# Minibinder mutations at the TenI interface

The target was the regulatory protein TenI.

Target sequence: MLISITNRELTNGDFLKKIDEIAKGNPYKIILREKDLDKNDYSNLLNQVIPITNKYNVDLAIHSHIDIAKSHKIKSIHLPFNQFKENYESYESYENYENINNSSKTYNKHLKYFDAVGVSIHSIEEAVYAENNGANYIIAGHIFPTESKKRLKEKGLKFLEELKFATKIDIYAIGGINISNLDSVLKTGVKGIAIMSDLMQSNTPYQKILDYKNQFKKKRN

Starting binder: MKEEQKKKLRRLERDFEKILASNGIHIKLGLPDNEEGKKFLEEMAKKTKEEAKKILESKDLTKDEFRKYFQQVVTAESIMKELKELE

Structure prediction before any mutation:
């Protein structure tokens, strides 16, 4: 499955036209990231994105802004690991403290609102924590950093294999992934990938999404 | 101990209680928010890590059992690391 992560600073041309072309490609999810925007500007942009994702029936996730997601009745949230962990640290959350039934979803009250909680992670420790504390999926990166002698420290395909061994959670790989290396990523058994720059910088993001989706089908079949 | 450090200590206590729960032990430790509570939690996490490591050396674990004890080691090590950062 393909997750599209937005970044208007990487976008050639009109951002909303870019989002329309991406949503037309029907990715699994669009995460509205835009980390430089304050809450007011983010909310204004969100109001312009919602009609686009609704038009193509694409799931829209909010990045970090829990209150904005709630006020717009959006049920998908994506959090950096440290923010996810901070939301868990509230001991006054009865749902995390008293919920020991056979339900697998024991997480704090602030995150119970959401149908989907995604967490960005960079280590096995963070992935284990996220799985045990109510995350529905993780985005693992950066899998292919810029080329250097530091490839020994690259959290590449072995990192994805270790995650698949250590956890049961759905894993989406991010960082330096493109059509030419996609097959090696999918061989690890991850649920899918997340793409930011390759879509944001593309003049033909709709066709690019179709190319990714076609390659997913080849591996499945 | 500062209030921020007490919050972190209480979170680490809850993280350890989840390790106990994965082994079927559903209790609240109720440790004091001080250096004695910190030391006690560190010793429990260390002992649990060592016991889980021993179990992981067994050849008769299912995939799910191996994952459970592997996660216990990872979580216990994380707890110990964060306890050392409470200075």
């Amino acid at each position: 499955m393909l997750i599209s992560i937005t970044n208007r600073e990487l976008t050639n041309g009109d951002f909303l036209k870019k989002i329309d072309e991406i949503a037309k490609g029907n990715p699994y999810k669009i995460i509205l990231r835009e980390k430089d925007l304050d809450k007011n500007d983010y909310s204004n942009l969100l109001n312009q994105v919602i009609p686009i994702t609704n038009k193509y029936n694409v799931d829209l996730a909010i990045h970090s802004h829990i209150d904005i997601a709630k006020s717009h009745k959006i049920k998908s949230i994506h959090l950096p690991f440290n923010q996810f962990k901070e939301n868990y640290e509230s001991y006054e959350s009865y749902e995390n403290y008293e919920n020991i039934n056979n339900s697998s979803k024991t997480y704090n009250k602030h995150l119970k609102y959401f149908d989907a909680v995604g967490v960005s992670i960079h280590s096995i420790e963070e992935a284990v924590y996220a799985e045990n504390n109510g995350a529905n999926y993780i985005i693992a990166g950066h899998i292919f950093p810029t080329e250097s002698k530091k490839r020994l420290k690259e959290k590449g395909l072995k990192f994805l294999e270790e995650l698949k061994f250590a956890t049961k959670i759905d894993i989406y790989a991010i960082g330096g992934i493109n059509i030419s290396n996609l097959d090696s990523v999918l061989k690890t058994g991850v649920k899918g990938i997340a793409i930011m720059s390759d879509l944001m910088q593309s003049n033909t993001p709709y066709q690019k999404i179709l190319d990714y989706k076609n390659q997913f089908k080849k591996k499945r079949n | 101990m500062k209030e921020e450090q007490k919050k972190k200590l209480r979170r680490l206590e809850r993280d350890f209680e989840k390790i106990l729960a994965s082994n079927g032990i559903h209790i609240k430790l109720g440790l004091p928010d001080n250096e004695e509570g910190k030391k006690f939690l560190e010793e429990m996490a260390k002992k649990t890590k060592e016991e889980a490591k021993k179990i992981l050396e067994s050849k008769d674990l299912t995939k799910d059992e191996f994952r459970k004890y592997f996660q216990q080691v990872v979580t216990a090590e994380s707890i110990m690391k964060e306890l050392k950062e409470l200075e």

All structures and outcomes described here were computed, and none reflects a measured affinity.

## The binder's contact helices and loops

Trial 1 introduced Arg11Lys and Lys84Glu into the starting binder, the first incumbent (the best design so far). Arg11, in helix 1, formed a salt bridge with target Glu89 near the like-charged Lys85, while Lys84 in helix 3 had no persistent contact. The result was a predicted loss. Lys11 lay against target Tyr88, Glu89 and Tyr129 and hydrogen-bonded to Tyr129, but the salt bridge disappeared, as did binder Arg14's bond to the Glu89 backbone. Glu84 made no lasting contact, and responsibility could not be assigned to either mutation.

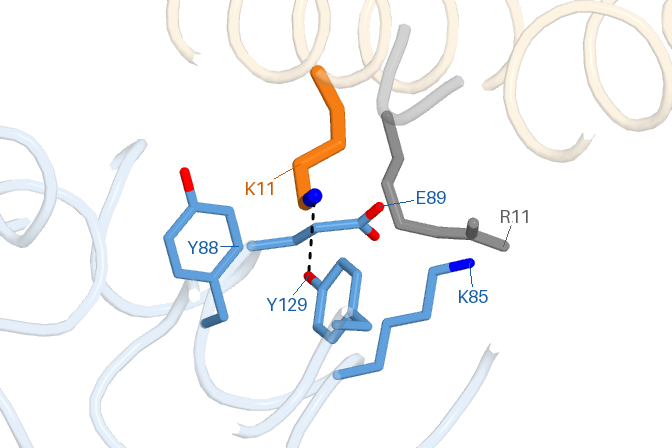
Arg11Lys beside target Lys85, Tyr88, Glu89 and Tyr129, with the old side chain gray, the new one orange and target residues blue. Dashes in these pictures mark polar contacts in a single prediction; the text counts only contacts that most of the models share.

Trial 2 combined Lys18Gln with Arg67Tyr. Lys18, in helix 1, hydrogen-bonded to target Asn133, and Arg67, in helix 3, rested against Ala166, Thr167 and the like-charged Lys168. The variant was predicted to bind far more weakly and could not be placed reliably. A rigid ring may have fitted poorly where arginine's flexible chain had lain, although Gln18 could also have contributed.

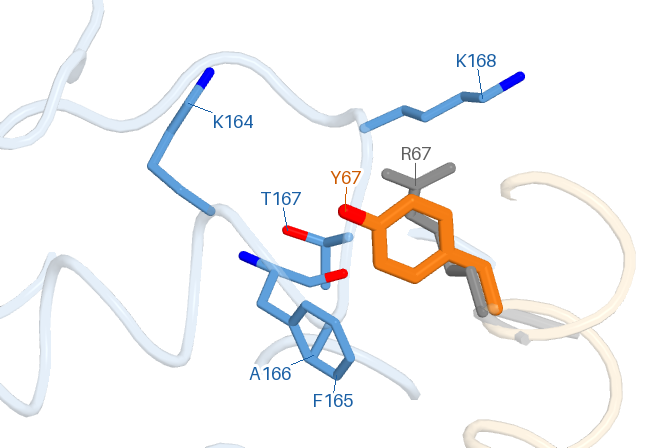
Arg67Tyr overlaid on the incumbent's pose, with target residues Lys164 to Lys168.

Trial 3 made Glu4Lys and Phe16Tyr, at helix 1 positions with no sustained target contact. Predicted affinity was higher, and this variant became the incumbent. Neither new residue engaged the target, and binder Arg14 lost its bond to the target's Glu89 backbone, so the contacts did not explain the gain.

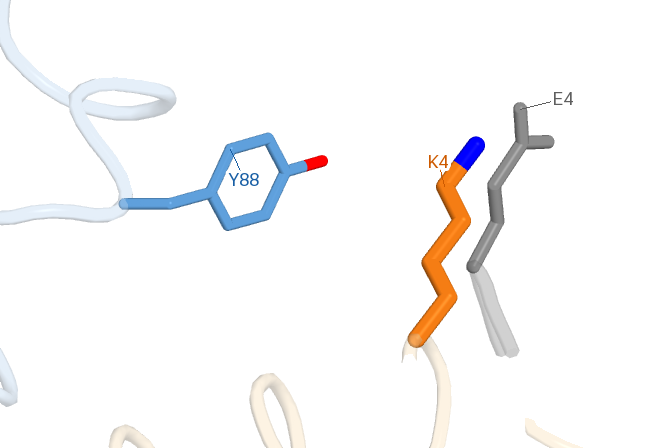
Glu4Lys shown with target Tyr88.

Trial 4 tested His26Asn and Thr62Ser, both at loop positions lacking stable contact with TenI. The pair was predicted to be tolerated, with essentially no change, and the incumbent was kept. Both replacements were polar and likewise stayed clear of the target, which probably accounted for their small effect.

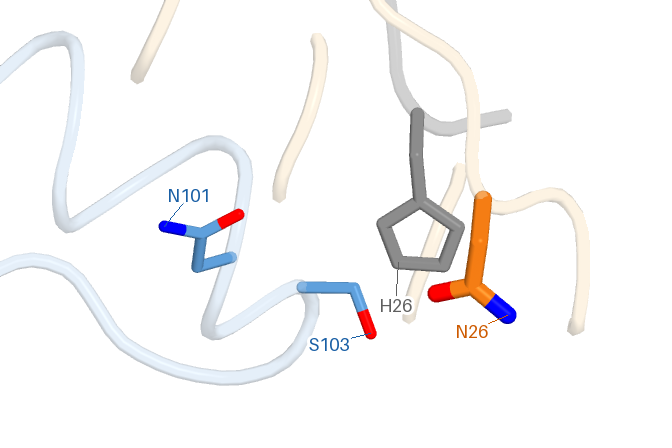
His26Asn shown with target Asn101 and Ser103.

Trial 5 returned to helix 1 with Arg11Tyr and Lys18Ile. In this incumbent, Arg11 sat near the positive charge of target Lys85, and Lys18 hydrogen-bonded to Asn133. A large predicted loss followed, with no dependable model of the complex. Isoleucine's side chain cannot form hydrogen bonds, and removing both positive charges may have outweighed any relief of repulsion from Lys85.

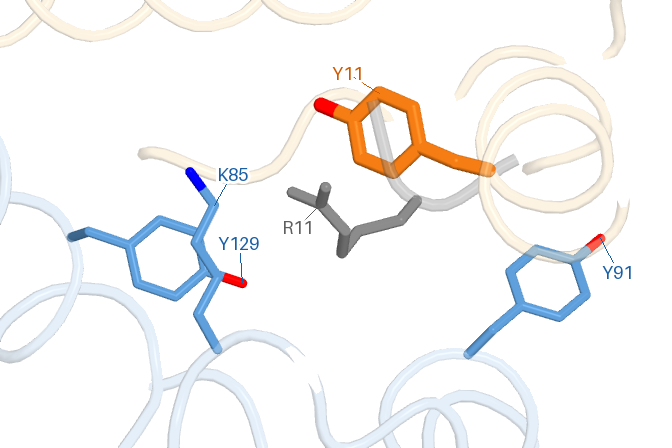
Arg11Tyr overlaid on the incumbent's pose, with target Lys85, Tyr91 and Tyr129.

## Around target Phe165 and Glu89

Trial 6 paired the loop mutation Thr62Ser with Phe66Lys in helix 3. Thr62 had no regular contact, whereas Phe66 leaned on target Phe165. The combination was predicted to be advantageous and became the incumbent, carrying Lys4 and Tyr16 forward. Ser62 remained away from the target, Lys66 preserved the packing on Phe165, and binder Phe70 now reached that ring too. Lysine's hydrocarbon stem can cover a nonpolar surface while its charged tip stays in water. Because Thr62Ser had appeared in a neutral pair, Phe66Lys was the likelier cause, but it was never tested alone.

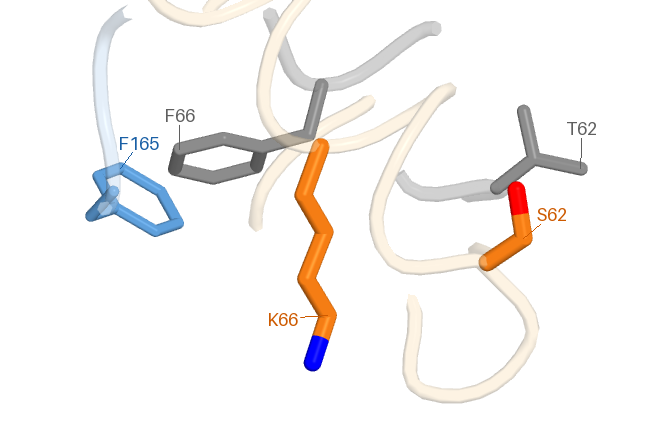
Phe66Lys and Thr62Ser shown with target Phe165.

Trial 7 altered helix 3 with Phe70Asp and Gln71Arg. Phe70 covered target Ile124, Phe165 and Ala166. Gln71 lay against Val128 and hydrogen-bonded to Glu131, Asn132 and the Ala166 backbone. The variant was expected to be a much weaker binder, and its position on the target was uncertain. Burying a short, charged aspartate on a hydrophobic patch was probably costly, and the larger Arg71 may have added to the damage.

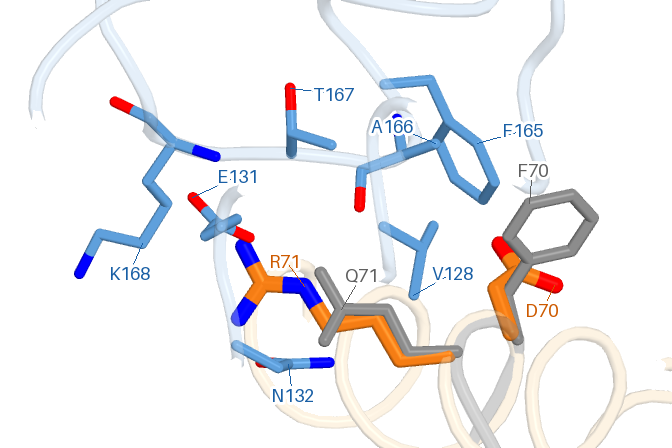
Gln71Arg and Phe70Asp overlaid on the incumbent's pose, with target Val128, Glu131, Asn132 and Phe165 to Lys168.

Trial 8 joined Arg11Lys to Glu17Leu in helix 1. Arg11 packed against and formed a salt bridge with target Glu89, close to Lys85, while Glu17 lay on Tyr97 and hydrogen-bonded to it. Predicted affinity was about the same, and the incumbent stood. Lys11 contacted target Tyr88 and Glu89 and bonded to Tyr129, Leu17 only grazed Ile100, and binder Glu82 came near the like-charged Glu89. The new contacts may have offset those lost, suggesting that the Glu89 salt bridge was replaceable.

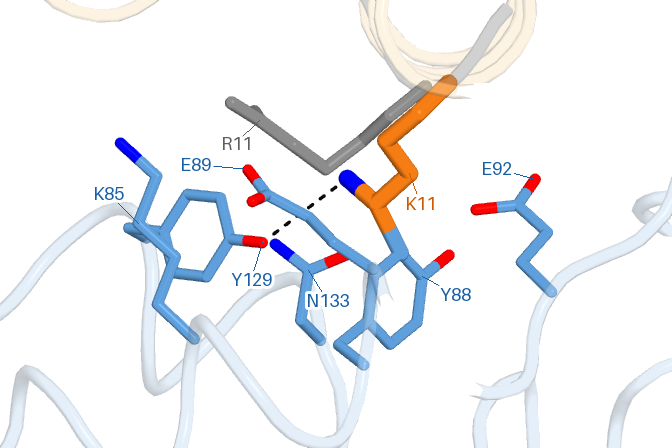
Arg11Lys among target Lys85, Tyr88, Glu89, Glu92, Tyr129 and Asn133.

Trial 9 applied Asp64Ile and Arg67Leu to helix 3. Asp64 only brushed target Lys168, but Arg67 ran along Ala166, Thr167 and Lys168 and hydrogen-bonded to the Phe165 backbone. The pair was predicted to be severely damaging, and no credible binding arrangement emerged. Leucine has neither arginine's reach nor a side-chain donor for that bond, which offered a plausible explanation.

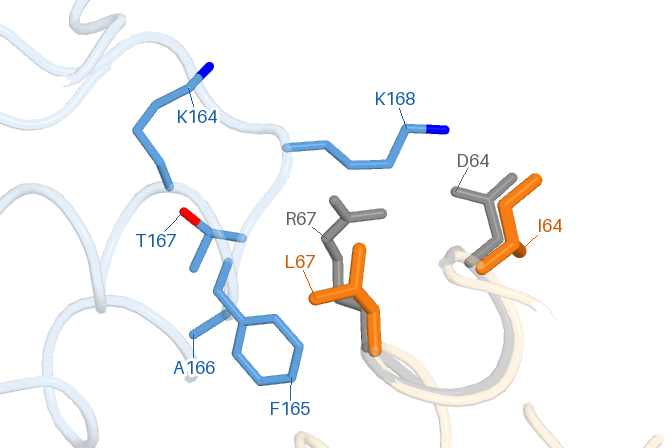
Arg67Leu and Asp64Ile overlaid on the incumbent's pose, with target Lys164 to Lys168.

Trial 10 comprised Lys7Ile in helix 1 and Thr75Asp in helix 3. Lys7 had no consistent contact, and Thr75 lightly touched target Val128 and Asn132. Predicted affinity was far lower, with the docking left unresolved. Such sparse original contacts explained little, although a new charge beside the nonpolar Val128 may have been unfavorable.

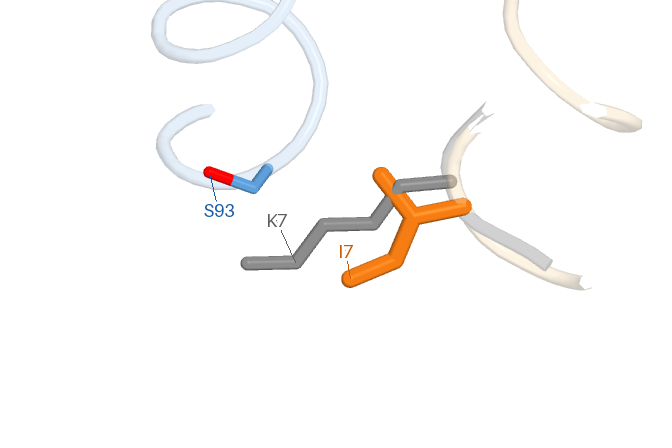
Lys7Ile overlaid on the incumbent's pose, with target Ser93.

Trial 11 tried Asp64Gln with Arg67Val, again replacing a marginal contact with target Lys168 and the arginine that lined the Phe165 to Lys168 segment. This variant was predicted to bind much more weakly and lacked a trustworthy pose. Polar and nonpolar replacements of Asp64 had now fared alike, pointing tentatively to the shared removal of Arg67. Valine is also short and poorly suited to helices.

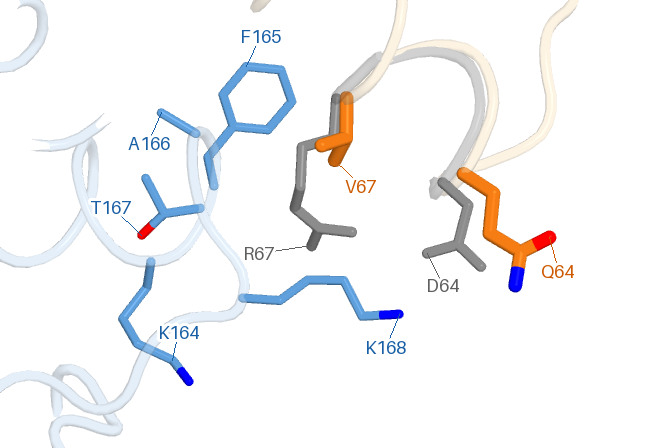
Arg67Val and Asp64Gln overlaid on the incumbent's pose, with target Lys164 to Lys168.

## Along the binding face of helix 3

Trial 12 introduced Phe70Met and Ser78Ala. Phe70 spanned target Ile124, Phe165 and Ala166, while Ser78 touched and hydrogen-bonded to Glu125. The outcome was a predicted loss. Met70 retained Phe165 and Ala166 but missed Ile124, and Ala78 touched Glu125 without bonding to it. Either the narrower hydrophobic side chain or the missing hydroxyl could have been responsible.

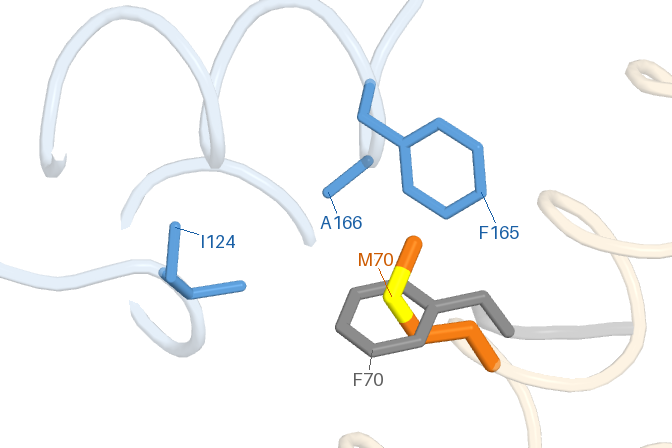
Phe70Met shown with target Ile124, Phe165 and Ala166.

Trial 13 combined Phe70Tyr and Gln71Arg, changing the ring on the target's hydrophobic patch and the amide bonded to Glu131, Asn132 and the Ala166 backbone. The design was expected to be a far weaker binder. Tyr70 kept Phe165 and Ala166 and hydrogen-bonded to target Glu162, but lost Ile124. Arg71 packed against Val128 and Ala166, formed a salt bridge with Glu131, and kept the Asn132 and backbone bonds. These plentiful contacts did not readily explain the loss. Possibly the added polar groups failed to repay the cost of shedding water and leaving Ile124.

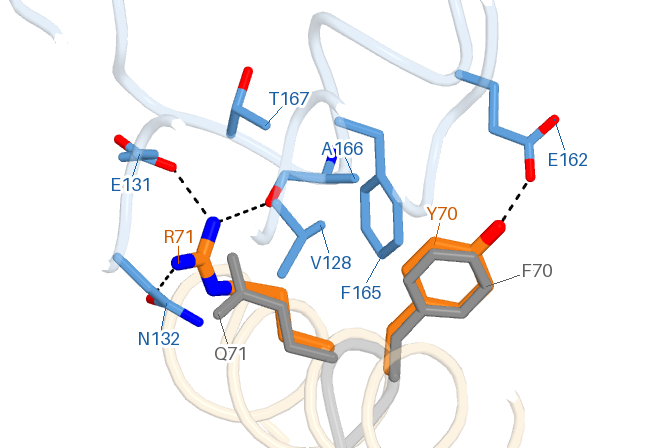
Gln71Arg and Phe70Tyr with target Val128, Glu131, Asn132, Glu162 and Phe165 to Thr167.

Trial 14 made Arg67Ala and Glu82Lys. Arg67 held the target's Phe165 to Lys168 segment, and Glu82, farther along helix 3, formed a salt bridge with target Lys85. The predicted loss was large, and the binder found no well-defined placement. Alanine presumably gave up most of arginine's contacts, while the charge reversal would have set Lys82 against another lysine.

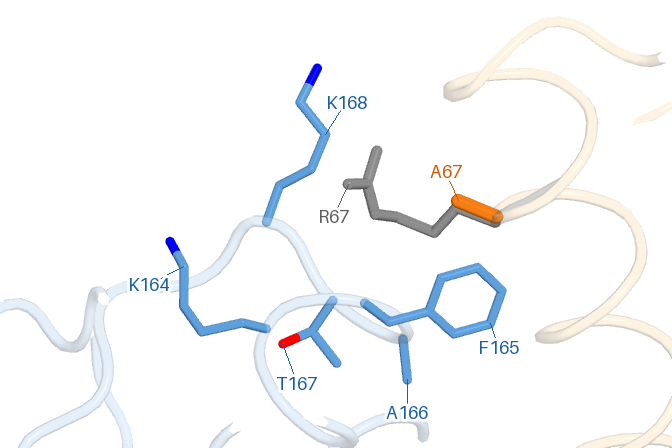
Arg67Ala overlaid on the incumbent's pose, with target Lys164 to Lys168.

Trial 15 paired Arg11Asn in helix 1 with Gln71Lys. Arg11 was salt-bridged to target Glu89, and Gln71 touched Val128 while bonding to Glu131, Asn132 and the Ala166 backbone. The mutations were predicted to be damaging. Asn11 merely rested against Glu89. Lys71 kept Val128 and Asn132 and formed a salt bridge with Glu131, but lost the backbone bond. Glutamine's amide, which both donates and accepts hydrogen bonds, may have suited this site better, though Asn11 confounded the comparison.

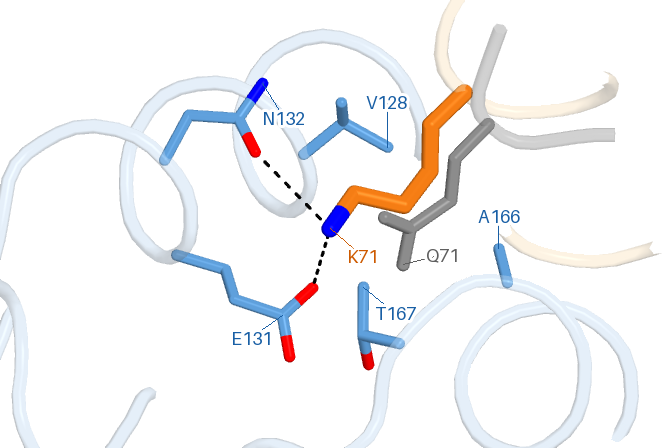
Gln71Lys with target Val128, Glu131, Asn132, Ala166 and Thr167.

Trial 16 tested Arg67Ser and Glu82Arg, at the positions that engaged the target's Phe165 to Lys168 segment and Lys85, respectively. Predicted affinity was much lower, and the complex could not be modelled with confidence. Serine was probably too short to reproduce the backbone bond and packing, and Arg82 would be expected to repel Lys85.

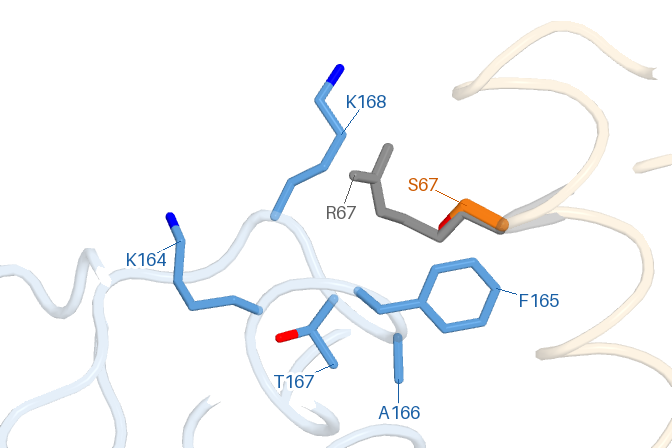
Arg67Ser overlaid on the incumbent's pose, with target Lys164 to Lys168.

Trial 17 placed Phe70Gln and Val74Gln on successive helical turns. Phe70 covered target Ile124, Phe165 and Ala166, and Val74 sat against Glu125 and Val128. The variant was predicted to bind far more weakly, with no convincing orientation. Polar amides were probably poor substitutes on this largely nonpolar surface.

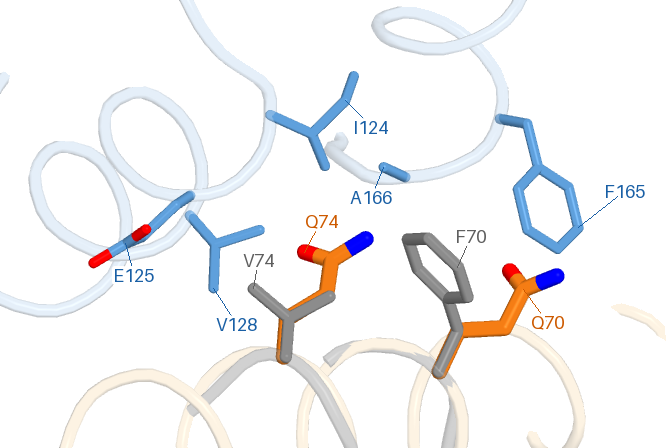
Phe70Gln and Val74Gln overlaid on the incumbent's pose, with target Ile124, Glu125, Val128, Phe165 and Ala166.

## The complete interface

The best design came from trial 6 and carried Glu4Lys, Phe16Tyr, Thr62Ser and Phe66Lys. Its interface was modelled confidently, and it was expected to be a far stronger binder than the starting design.

Final binder: MKEKQKKKLRRLERDYEKILASNGIHIKLGLPDNEEGKKFLEEMAKKTKEEAKKILESKDLSKDEKRKYFQQVVTAESIMKELKELE

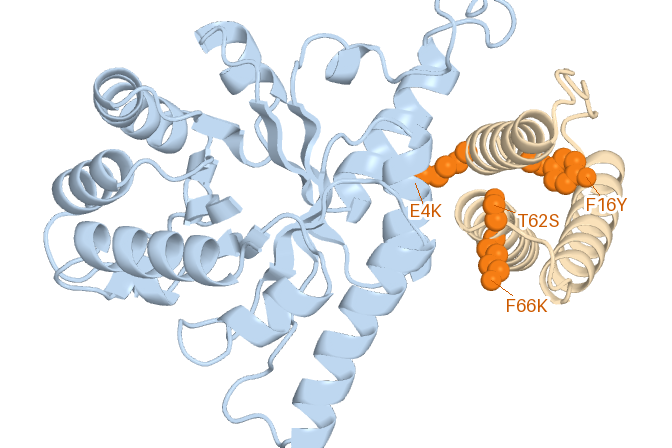
The final complex, with the target pale blue, the binder pale orange and side chains that differ from the start as orange spheres.

The predictions favored a helix 3 with phenylalanine at 70 over target Ile124, Phe165 and Ala166, and nonpolar valine at 74 against Val128. Beside these, they favored a long hydrogen-bond donor, arginine, at 67 for the Phe165 backbone, and a neutral amide at 71 for Glu131, Asn132 and the Ala166 backbone. Lysine served at 66. Ser78 supplied a hydroxyl to target Glu125, and Glu82 a negative charge to Lys85.

Helix 1 provided mostly polar support: binder Arg11 met target Glu89, Arg14 met Glu92, Glu17 met Tyr97, and Lys18 met Tyr88 and Asn133. Lysine at 11 with leucine at 17 was also tolerated.

Since all mutations came in pairs, individual preferences remain inferences. The predictions argued against replacing Arg67, Phe70 or Lys18, introducing positive charge at 71 or 82, and adding polarity or charge at 74 or 75, beside target Val128.